Scientist: The target is the ligand binding domain-containing protein of an AsnC/Lrp transcription regulator from Burkholderiaceae: MGHGISAIVRIRTTHAQIKQCLSAFDAMPEIVEAHRITGEDCFMVRMVVAEMTQLEMAIDALARFGPVTTSVVLASYPPKTIRGSQP

The starting binder is a nanobody, numbered sequentially rather than by an antibody scheme: QVQLVESGGGLVQAGDSLRLSCAASGRTDSLHLMGWFRQAPGKERERVASILLKGDLTDYADSVKGRFTISRDNAKRTLYLQMNTLKPEDTAVYYCAAIDSLLNLYWGQGTQVTVSS

Structure prediction before any mutation:
């Protein structure tokens, strides 16, 4: 079975914890993308897991940095390619 | 492949302490997230505590905060759960869980903890 559950997780943290938060992201294969964002939250990450238990453990690993808002992805639509976006 | 074996469960009285161990063997170098879950008769399995191994970042369920401590001994590949001030409500089978870098989830067979009043 592959990875069947995707979630968008927004984390509000303090400036003092940003480096620790980034270190945690780096240690977590569940996190497939991470963004520093404006507004009330500091980060938005996308997580991919095989089971809900794994999502629970992954979210809880980040909850120590501050409030977490999780949205489980119901469907994804094809992204558009931006000219010049290459590895 | 990872095997997890729990030990240290037993019958204790309310107010007592107990320390659970989870020995990890096999390809344990790829593990990044571990934790303890429990399941009481007639209830759903619930998370008790978890640890992100890089940096030993811990988190606890509200029902056990201040009473339970998760820790590990990296040299021995062992995860611990120190359970203090035990209550009858803590009676359950306790399971060790681990996630590797390929997002495989591993479970132990569980160890019974029974807290009498």
């Amino acid at each position: 079975m592959g990875h069947g559950i995707s979630a968008i997780v927004r984390i509000r943290t303090t400036h003092a914890q940003i480096k620790q938060c980034l270190s945690a992201f780096d240690a977590m294969p569940e996190i497939v993308e991470a963004h520093r964002i404006t507004g009330e939250d500091c980060f938005m990450v996308r997580m991919v897991v095989a089971e809900m238990t794994q999502l629970e453990m992954a979210i809880d690993a980040l909850a120590r940095f501050g409030p977490v808002t999780t949205s489980v992805v119901l469907a994804s639509y094809p992204p558009k390619t931006i000219r010049g976006s290459q590895p | 492949q990872v095997q997890l074996v729990e030990s240290g469960g037993g019958l204790v009285q309310a107010g007592d302490s107990l320390r659970l161990s989870c020995a990890a063997s096999g390809r344990t170098d790829s593990l990044h997230l571990m934790g303890w879950f429990r399941q009481a008769p007639g209830k759903e399995r619930e998370r008790v505590a978890s640890i992100l191994l890089k940096g030993d970042l811990t988190d606890y369920a509200d029902s056990v905060k201040g009473r339970f401590t998760i820790s590990r001994d990296n040299a021995k590949r062992t995860l611990y759960l120190q359970m203090n001030t035990l209550k009858p409500e803590d009676t359950a089978v306790y399971y060790c869980a681990a996630i590797d870098s390929l997002l495989n989830l591993y479970w132990g067979q569980g160890t019974q903890v029974t807290v009498s009043s």

Where does it sit?

Colleague: On a mostly helical surface spanning target residues S23 to E30 and V48 to F65, where hydrophobic side chains mix with charged ones. All three CDRs take part, along with framework residues F37, R47 and W107. Every structure and binding effect here is a prediction, not a measurement.

Scientist: With that design as the reference, what does G55L/L57H do in CDR2?

Colleague: Binder G55 has no steady contact, while L57 rests against target R64 and F65. The modelled interaction gets stronger. L55 reaches target S23 and A24, H57 keeps R64, and binder L52 gains A27. Leucine may cover helix surface that glycine leaves bare, though either substitution could be responsible. This becomes the reference.

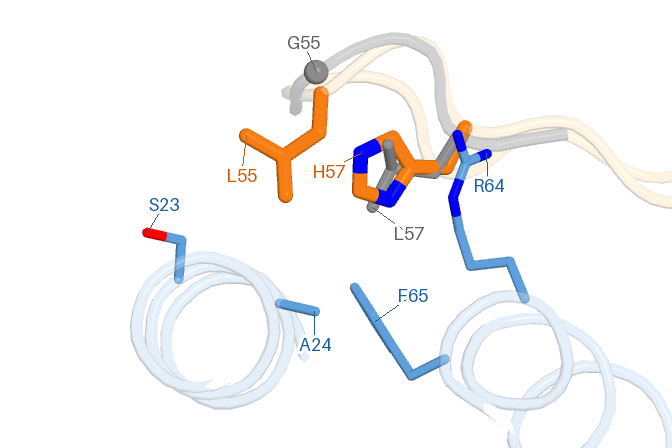
G55L/L57H near target S23, A24, R64 and F65, with old side chains gray, new ones orange and target residues blue. The close-ups each come from a single predicted structure, whose polar contacts are dashed; the text counts only contacts that most of the models share.

Scientist: What about K54Y/H57L/I99L?

Colleague: Binder K54 forms a salt bridge with target D26, H57 touches R64, and I99 in CDR3 lies against Q54 and M57. Predicted affinity is far lower. Y54 only grazes A27, and L99 trades M57 for E30. Losing the salt bridge and that methionine contact may outweigh L57's added reach to Q20 and F65.

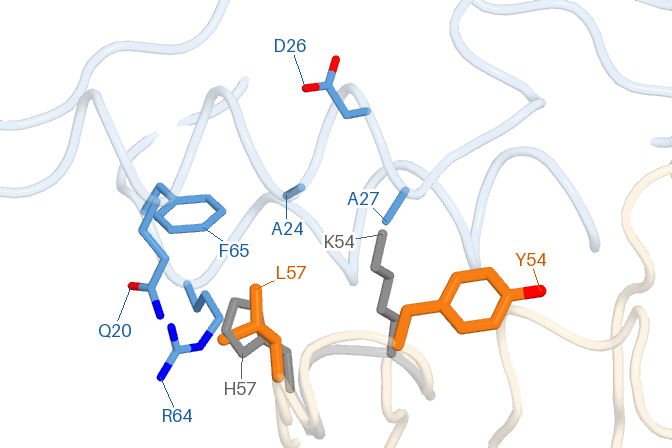
H57L and K54Y with target D26, A27, R64 and F65.

Scientist: And I99A/S101G, both in CDR3?

Colleague: I99 contacts target Q54 and M57, whereas S101 just brushes P29. The mutant comes out behind in the prediction. Alanine scarcely reaches the target, and binder L103 moves from P29 and E30 to V48 and V49. Less bulk and a more flexible backbone may let the loop rearrange.

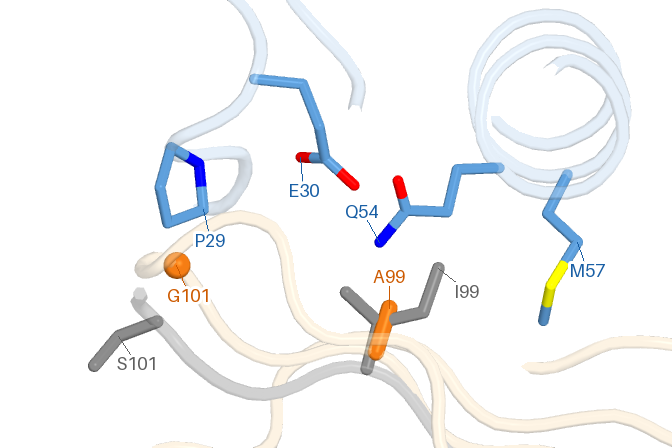
I99A/S101G with target P29, E30, Q54 and M57.

Scientist: How does L55Y/S101F fare?

Colleague: Binder L55 covers target S23 and A24, and S101 is at the fringe, by P29. This is expected to be a much weaker binder. No reliable pose emerges, so the idea that the rings are too bulky is only a guess.

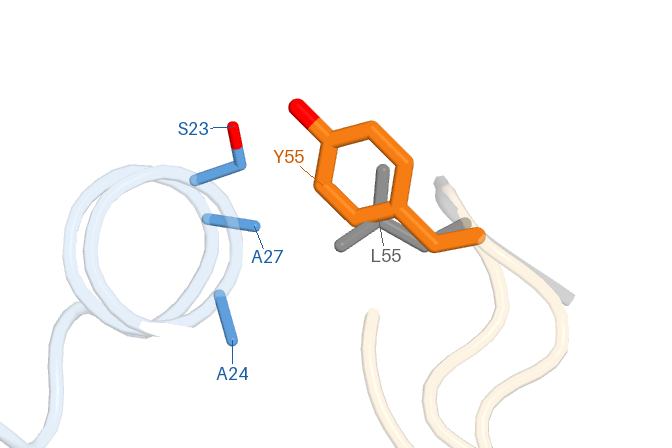
L55Y beside target S23, A24 and A27.

Scientist: Take L33M/I99D/L103I.

Colleague: L33 in CDR1 and I99 both touch target M57. L103 contacts P29 and E30, with a backbone hydrogen bond to Q54. The combination is predicted to be very harmful, and its placement is uncertain. A charged aspartate would plausibly sit poorly against methionine, but it isn't tested alone.

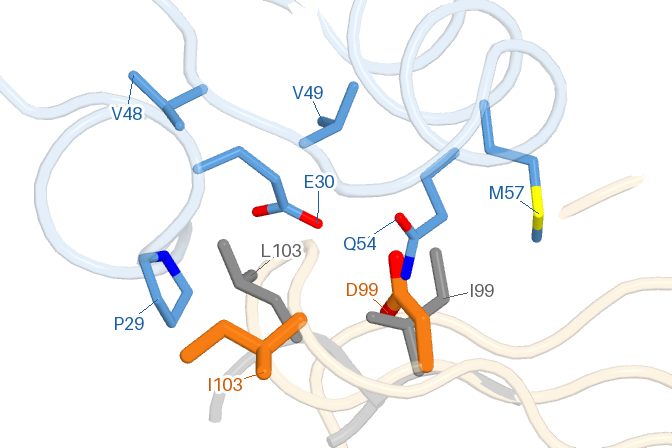
L103I and I99D laid onto the reference pose, with target P29, E30, Q54 and M57.

Scientist: What happens with L33F/S101A?

Colleague: Binder L33 leans on target M57, and S101 skims P29. The modelled interaction gets much weaker. The nanobody shifts, with F33 meeting target V72 and A101 making a backbone hydrogen bond to M52, while contacts with A24, P29 and Q54 are lost. Phenylalanine may not fit the original arrangement.

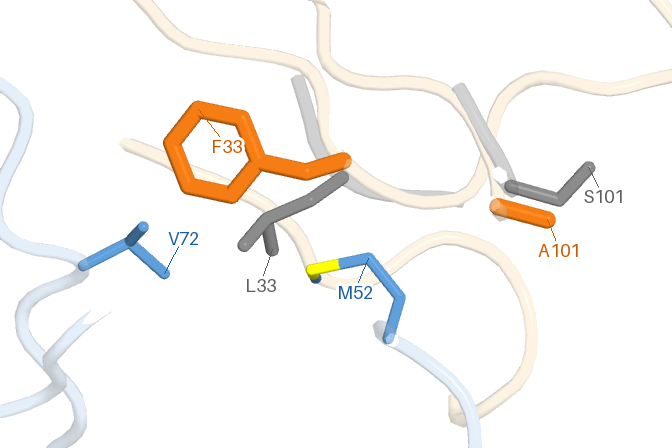
L33F/S101A with target M52 and V72, the old binder laid onto the new pose.

Scientist: Suppose we make L55N/D59N/L103G.

Colleague: The binder's leucines cover target S23 and A24, and P29 and E30, respectively. Its D59 lies close to the like-charged target D60. Predicted affinity drops sharply, with no dependable pose. Removing hydrophobic surface from CDR2 and CDR3 together could swamp any relief from neutralizing D59.

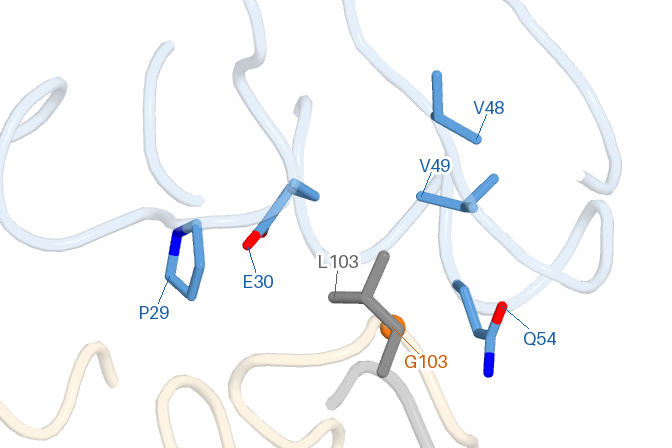
L103G with target P29, E30 and Q54.

Scientist: And L33W/L52F/H57D?

Colleague: Binder L33 meets target M57, L52 nestles against A24, A27 and M28, and H57 meets R64. This one falls far behind in the prediction and has no convincing placement. The larger rings may crowd the interface, whatever attraction aspartate could have for R64.

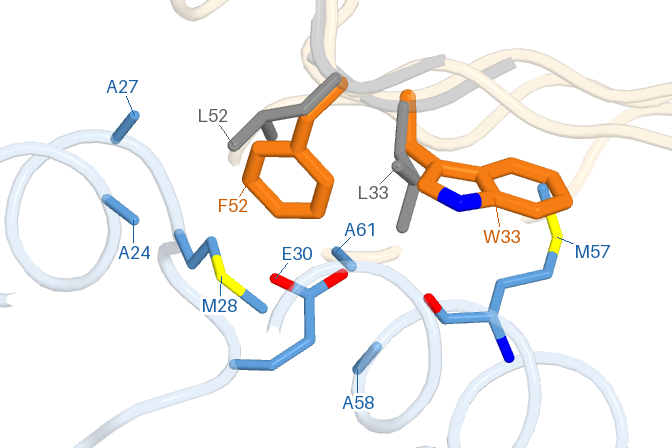
L33W and L52F laid onto the reference pose, with target A24, A27, M28 and M57.

Scientist: What does L55I/H57Y/I99N give?

Colleague: These binder positions contact target S23 and A24, R64, and Q54 and M57, in that order. The mutant is expected to be a weaker binder. I55 keeps the same partners, Y57 adds Q20, A24 and F65, and N99 hydrogen-bonds to Q54 but leaves M57. The extra contacts may not repay that lost hydrophobic one.

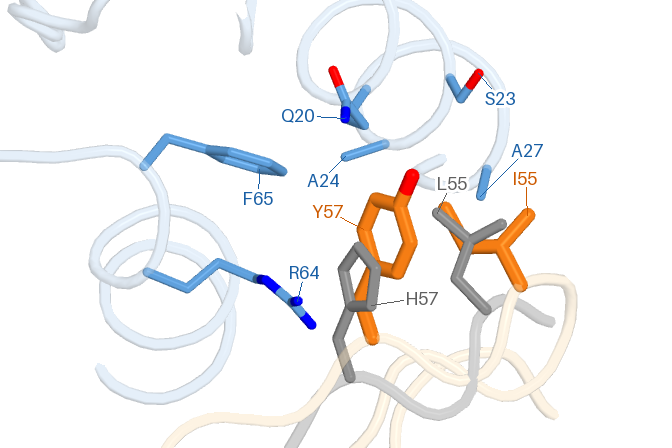
H57Y and L55I with target Q20, S23, A24, R64 and F65.

Scientist: How about L33H/S101N?

Colleague: Again, binder L33 is against target M57 and S101 is marginal, near P29. The pair is predicted to be helpful. H33 and N101 keep those same partners. Elsewhere, L55 gains target A27 and binder T58 makes a backbone hydrogen bond to R64, while H32, L52 and L103 each give up some contact. The nanobody may settle slightly differently, but the contacts don't clearly explain the gain. The mutant is now the reference.

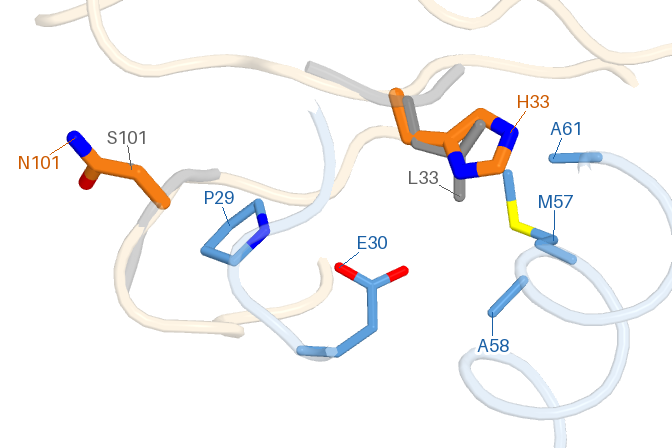
L33H/S101N with target P29, E30 and M57.

Scientist: From there, G35W/D59K?

Colleague: Binder G35 hardly touches target M57, and D59 still faces D60. Predicted affinity is much lower, and no pose is trustworthy. Lysine ought to complement D60, but tryptophan needs far more room than glycine and could obscure any benefit.

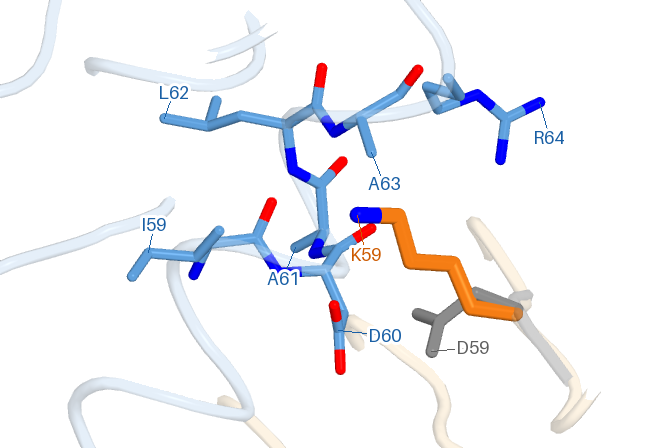
D59K laid onto the reference pose, with target D60, A61 and R64.

Scientist: What of L52D/L103N?

Colleague: Binder L52 lies on target A27 and M28. L103 now touches H3 and E30, and its backbone still bonds to Q54. The modelled interaction weakens greatly, leaving the pose unresolved. Polar groups probably cost more to bury here than the leucines do.

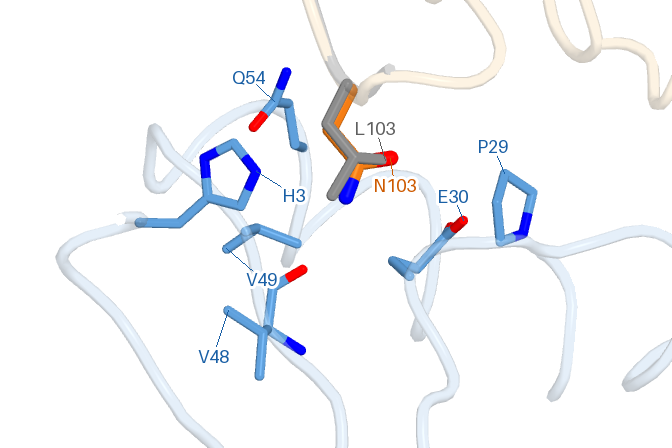
L103N laid onto the reference pose, with target H3, E30 and Q54.

Scientist: And the chemically similar set K54R/I99L/L105V?

Colleague: Binder K54 pairs with target D26, I99 touches Q54 and M57, and L105 spans E51, T53 and Q54. It comes out far behind in the prediction. Yet R54 keeps the salt bridge, L99 keeps its partners, and V105 loses only T53. The contacts explain little, though side-chain shape may matter.

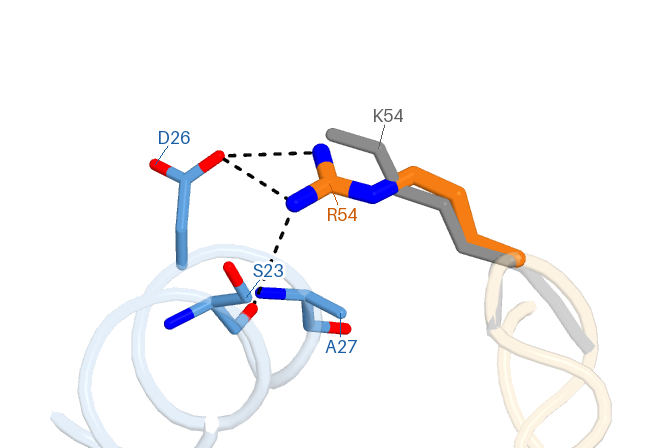
K54R with target S23, D26 and A27.

Scientist: Consider H57R/T58D/L103V.

Colleague: Binder H57 touches target R64, T58 bonds to it through the backbone, and L103 sits by H3, E30 and Q54. These substitutions are predicted to be very harmful, with no credible pose. Arginine might repel R64, and valine might be too short for leucine's place.

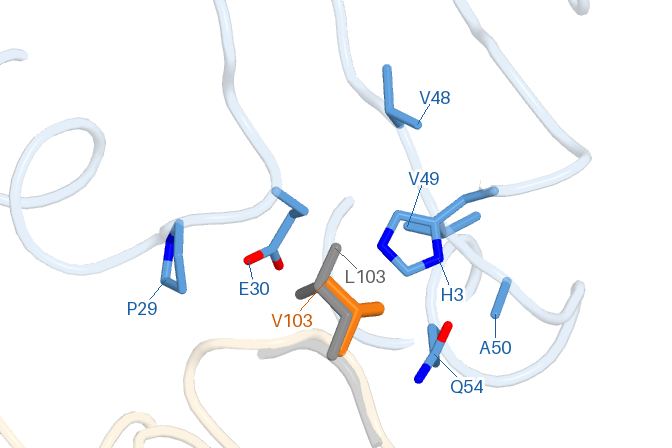
L103V laid onto the reference pose, with target H3, E30 and Q54.

Scientist: What comes of H33M/K54S/H57L?

Colleague: The original side chains engage target M57, D26 and R64, respectively. The prediction is for a weaker binder. M33 retains M57 and L57 adds F65, but S54 cannot form the salt bridge to D26. That loss is a plausible cause, despite added contacts with A24, P29 and E30.

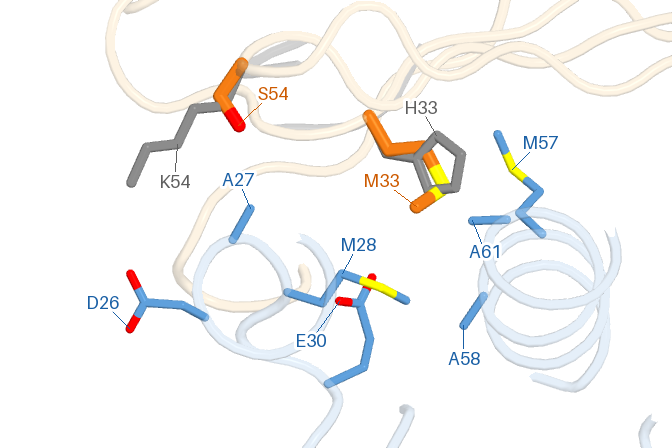
H33M and K54S with target D26, A27 and M57.

Scientist: And H33I/L102H?

Colleague: Binder H33 contacts target M57, while L102 only brushes target H3. Predicted affinity falls steeply. I33 still meets M57, but H102 has no steady partner, and CDR2 loses both the L55 contact with A27 and the T58 bond to R64. The effect may therefore spread beyond the substituted sites.

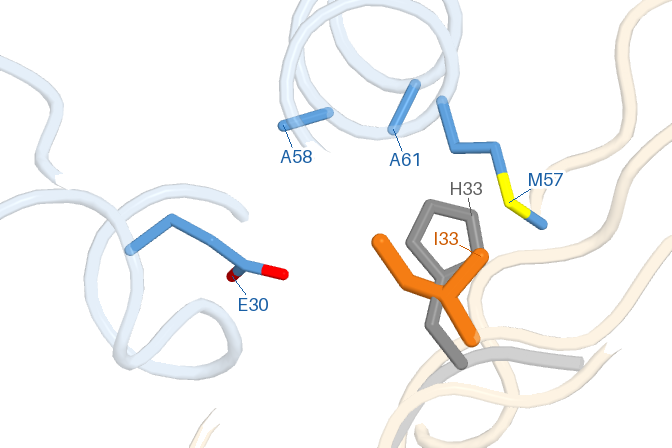
H33I with target E30, M57, A58 and A61.

Scientist: How does L55M/L103K/N104L compare?

Colleague: Binder L55 covers target S23, A24 and A27, L103 touches H3 and E30, and N104 grazes Q54. The modelled interaction is far weaker. M55 loses A27, and L104 stays marginal. K103 keeps the backbone bond to Q54 but drops H3 and forms no salt bridge with E30, so its charge may go uncompensated.

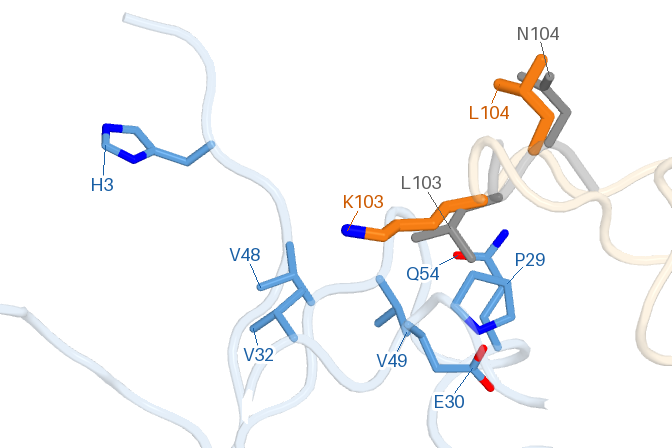
L103K and N104L with target H3, E30 and Q54.

Scientist: What about H32Y/D59S/L105S?

Colleague: Binder H32 touches target P29 and hydrogen-bonds to E30, D59 sits by D60, and L105 lies across E51, T53 and Q54. This mutant comes out ahead in the prediction. Y32 keeps the hydrogen bond while covering M28, P29 and E30. S59 touches D60 without the like charge, and S105 hydrogen-bonds to E51 and Q54. Each looks like a better chemical match, though their shares can't be separated. It becomes the reference.

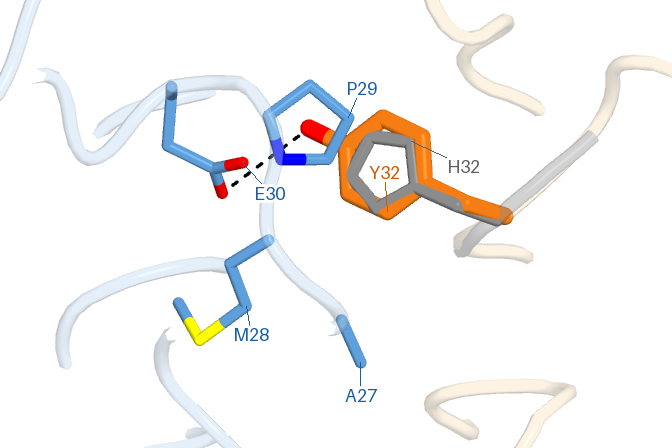
H32Y with target A27, M28, P29 and E30.

Scientist: And Y32H/H33L/L55Y?

Colleague: Binder Y32 spans target M28 to E30, H33 meets M57, and L55 covers S23, A24 and A27. It is expected to bind much more weakly. L33 keeps M57, but H32 loses M28, Y55 loses A24, and S59 leaves D60. Undoing two earlier substitutions and enlarging position 55 could each contribute.

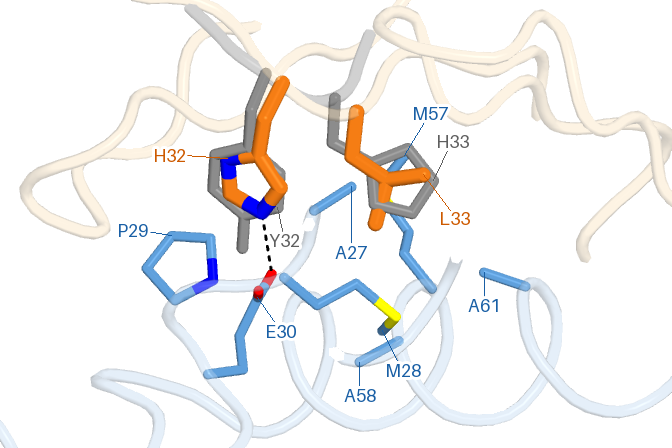
Y32H and H33L with target M28, P29, E30 and M57.

Scientist: So which design is best overall?

Colleague: The one carrying H32Y/L33H/G55L/L57H/D59S/S101N/L105S. It has a confidently modelled interface and comes out far ahead of the start in the prediction. Its sequence is: QVQLVESGGGLVQAGDSLRLSCAASGRTDSLYHMGWFRQAPGKERERVASILLKLDHTSYADSVKGRFTISRDNAKRTLYLQMNTLKPEDTAVYYCAAIDNLLNSYWGQGTQVTVSS

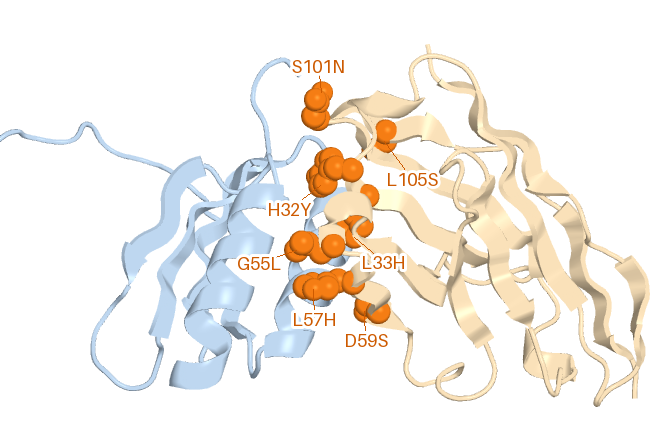
The whole final complex, with the target pale blue, the binder pale orange and side chains that differ from the start as orange spheres.

Scientist: What does this target want from a binder?

Colleague: The predictions favor moderately sized hydrophobic side chains at the core. Binder L52 and L55 cover target S23, A24, A27 and M28, while I99 joins H33 and F37 around target M57, and W107 meets T53. L103 lies against E30, with its backbone bonded to Q54. Every mutant replacing L52, L55, I99 or L103 falls behind in the prediction, although always with other substitutions present.

Around that core, they favor partners suited to the target's polar residues: binder K54 for D26, R47 for D60, and Y32 for E30 and the neighboring loop. A neutral serine at 59 sits beside D60, another at 105 bonds to E51 and Q54, and H57 rests on R64.

They argue against large rings at binder positions 33, 35, 52 and 55, against charging or shrinking the core side chains, and against giving up the salt bridge to target D26. Even similar side chains are not safely interchangeable, and extra contacts alone do not ensure higher predicted affinity.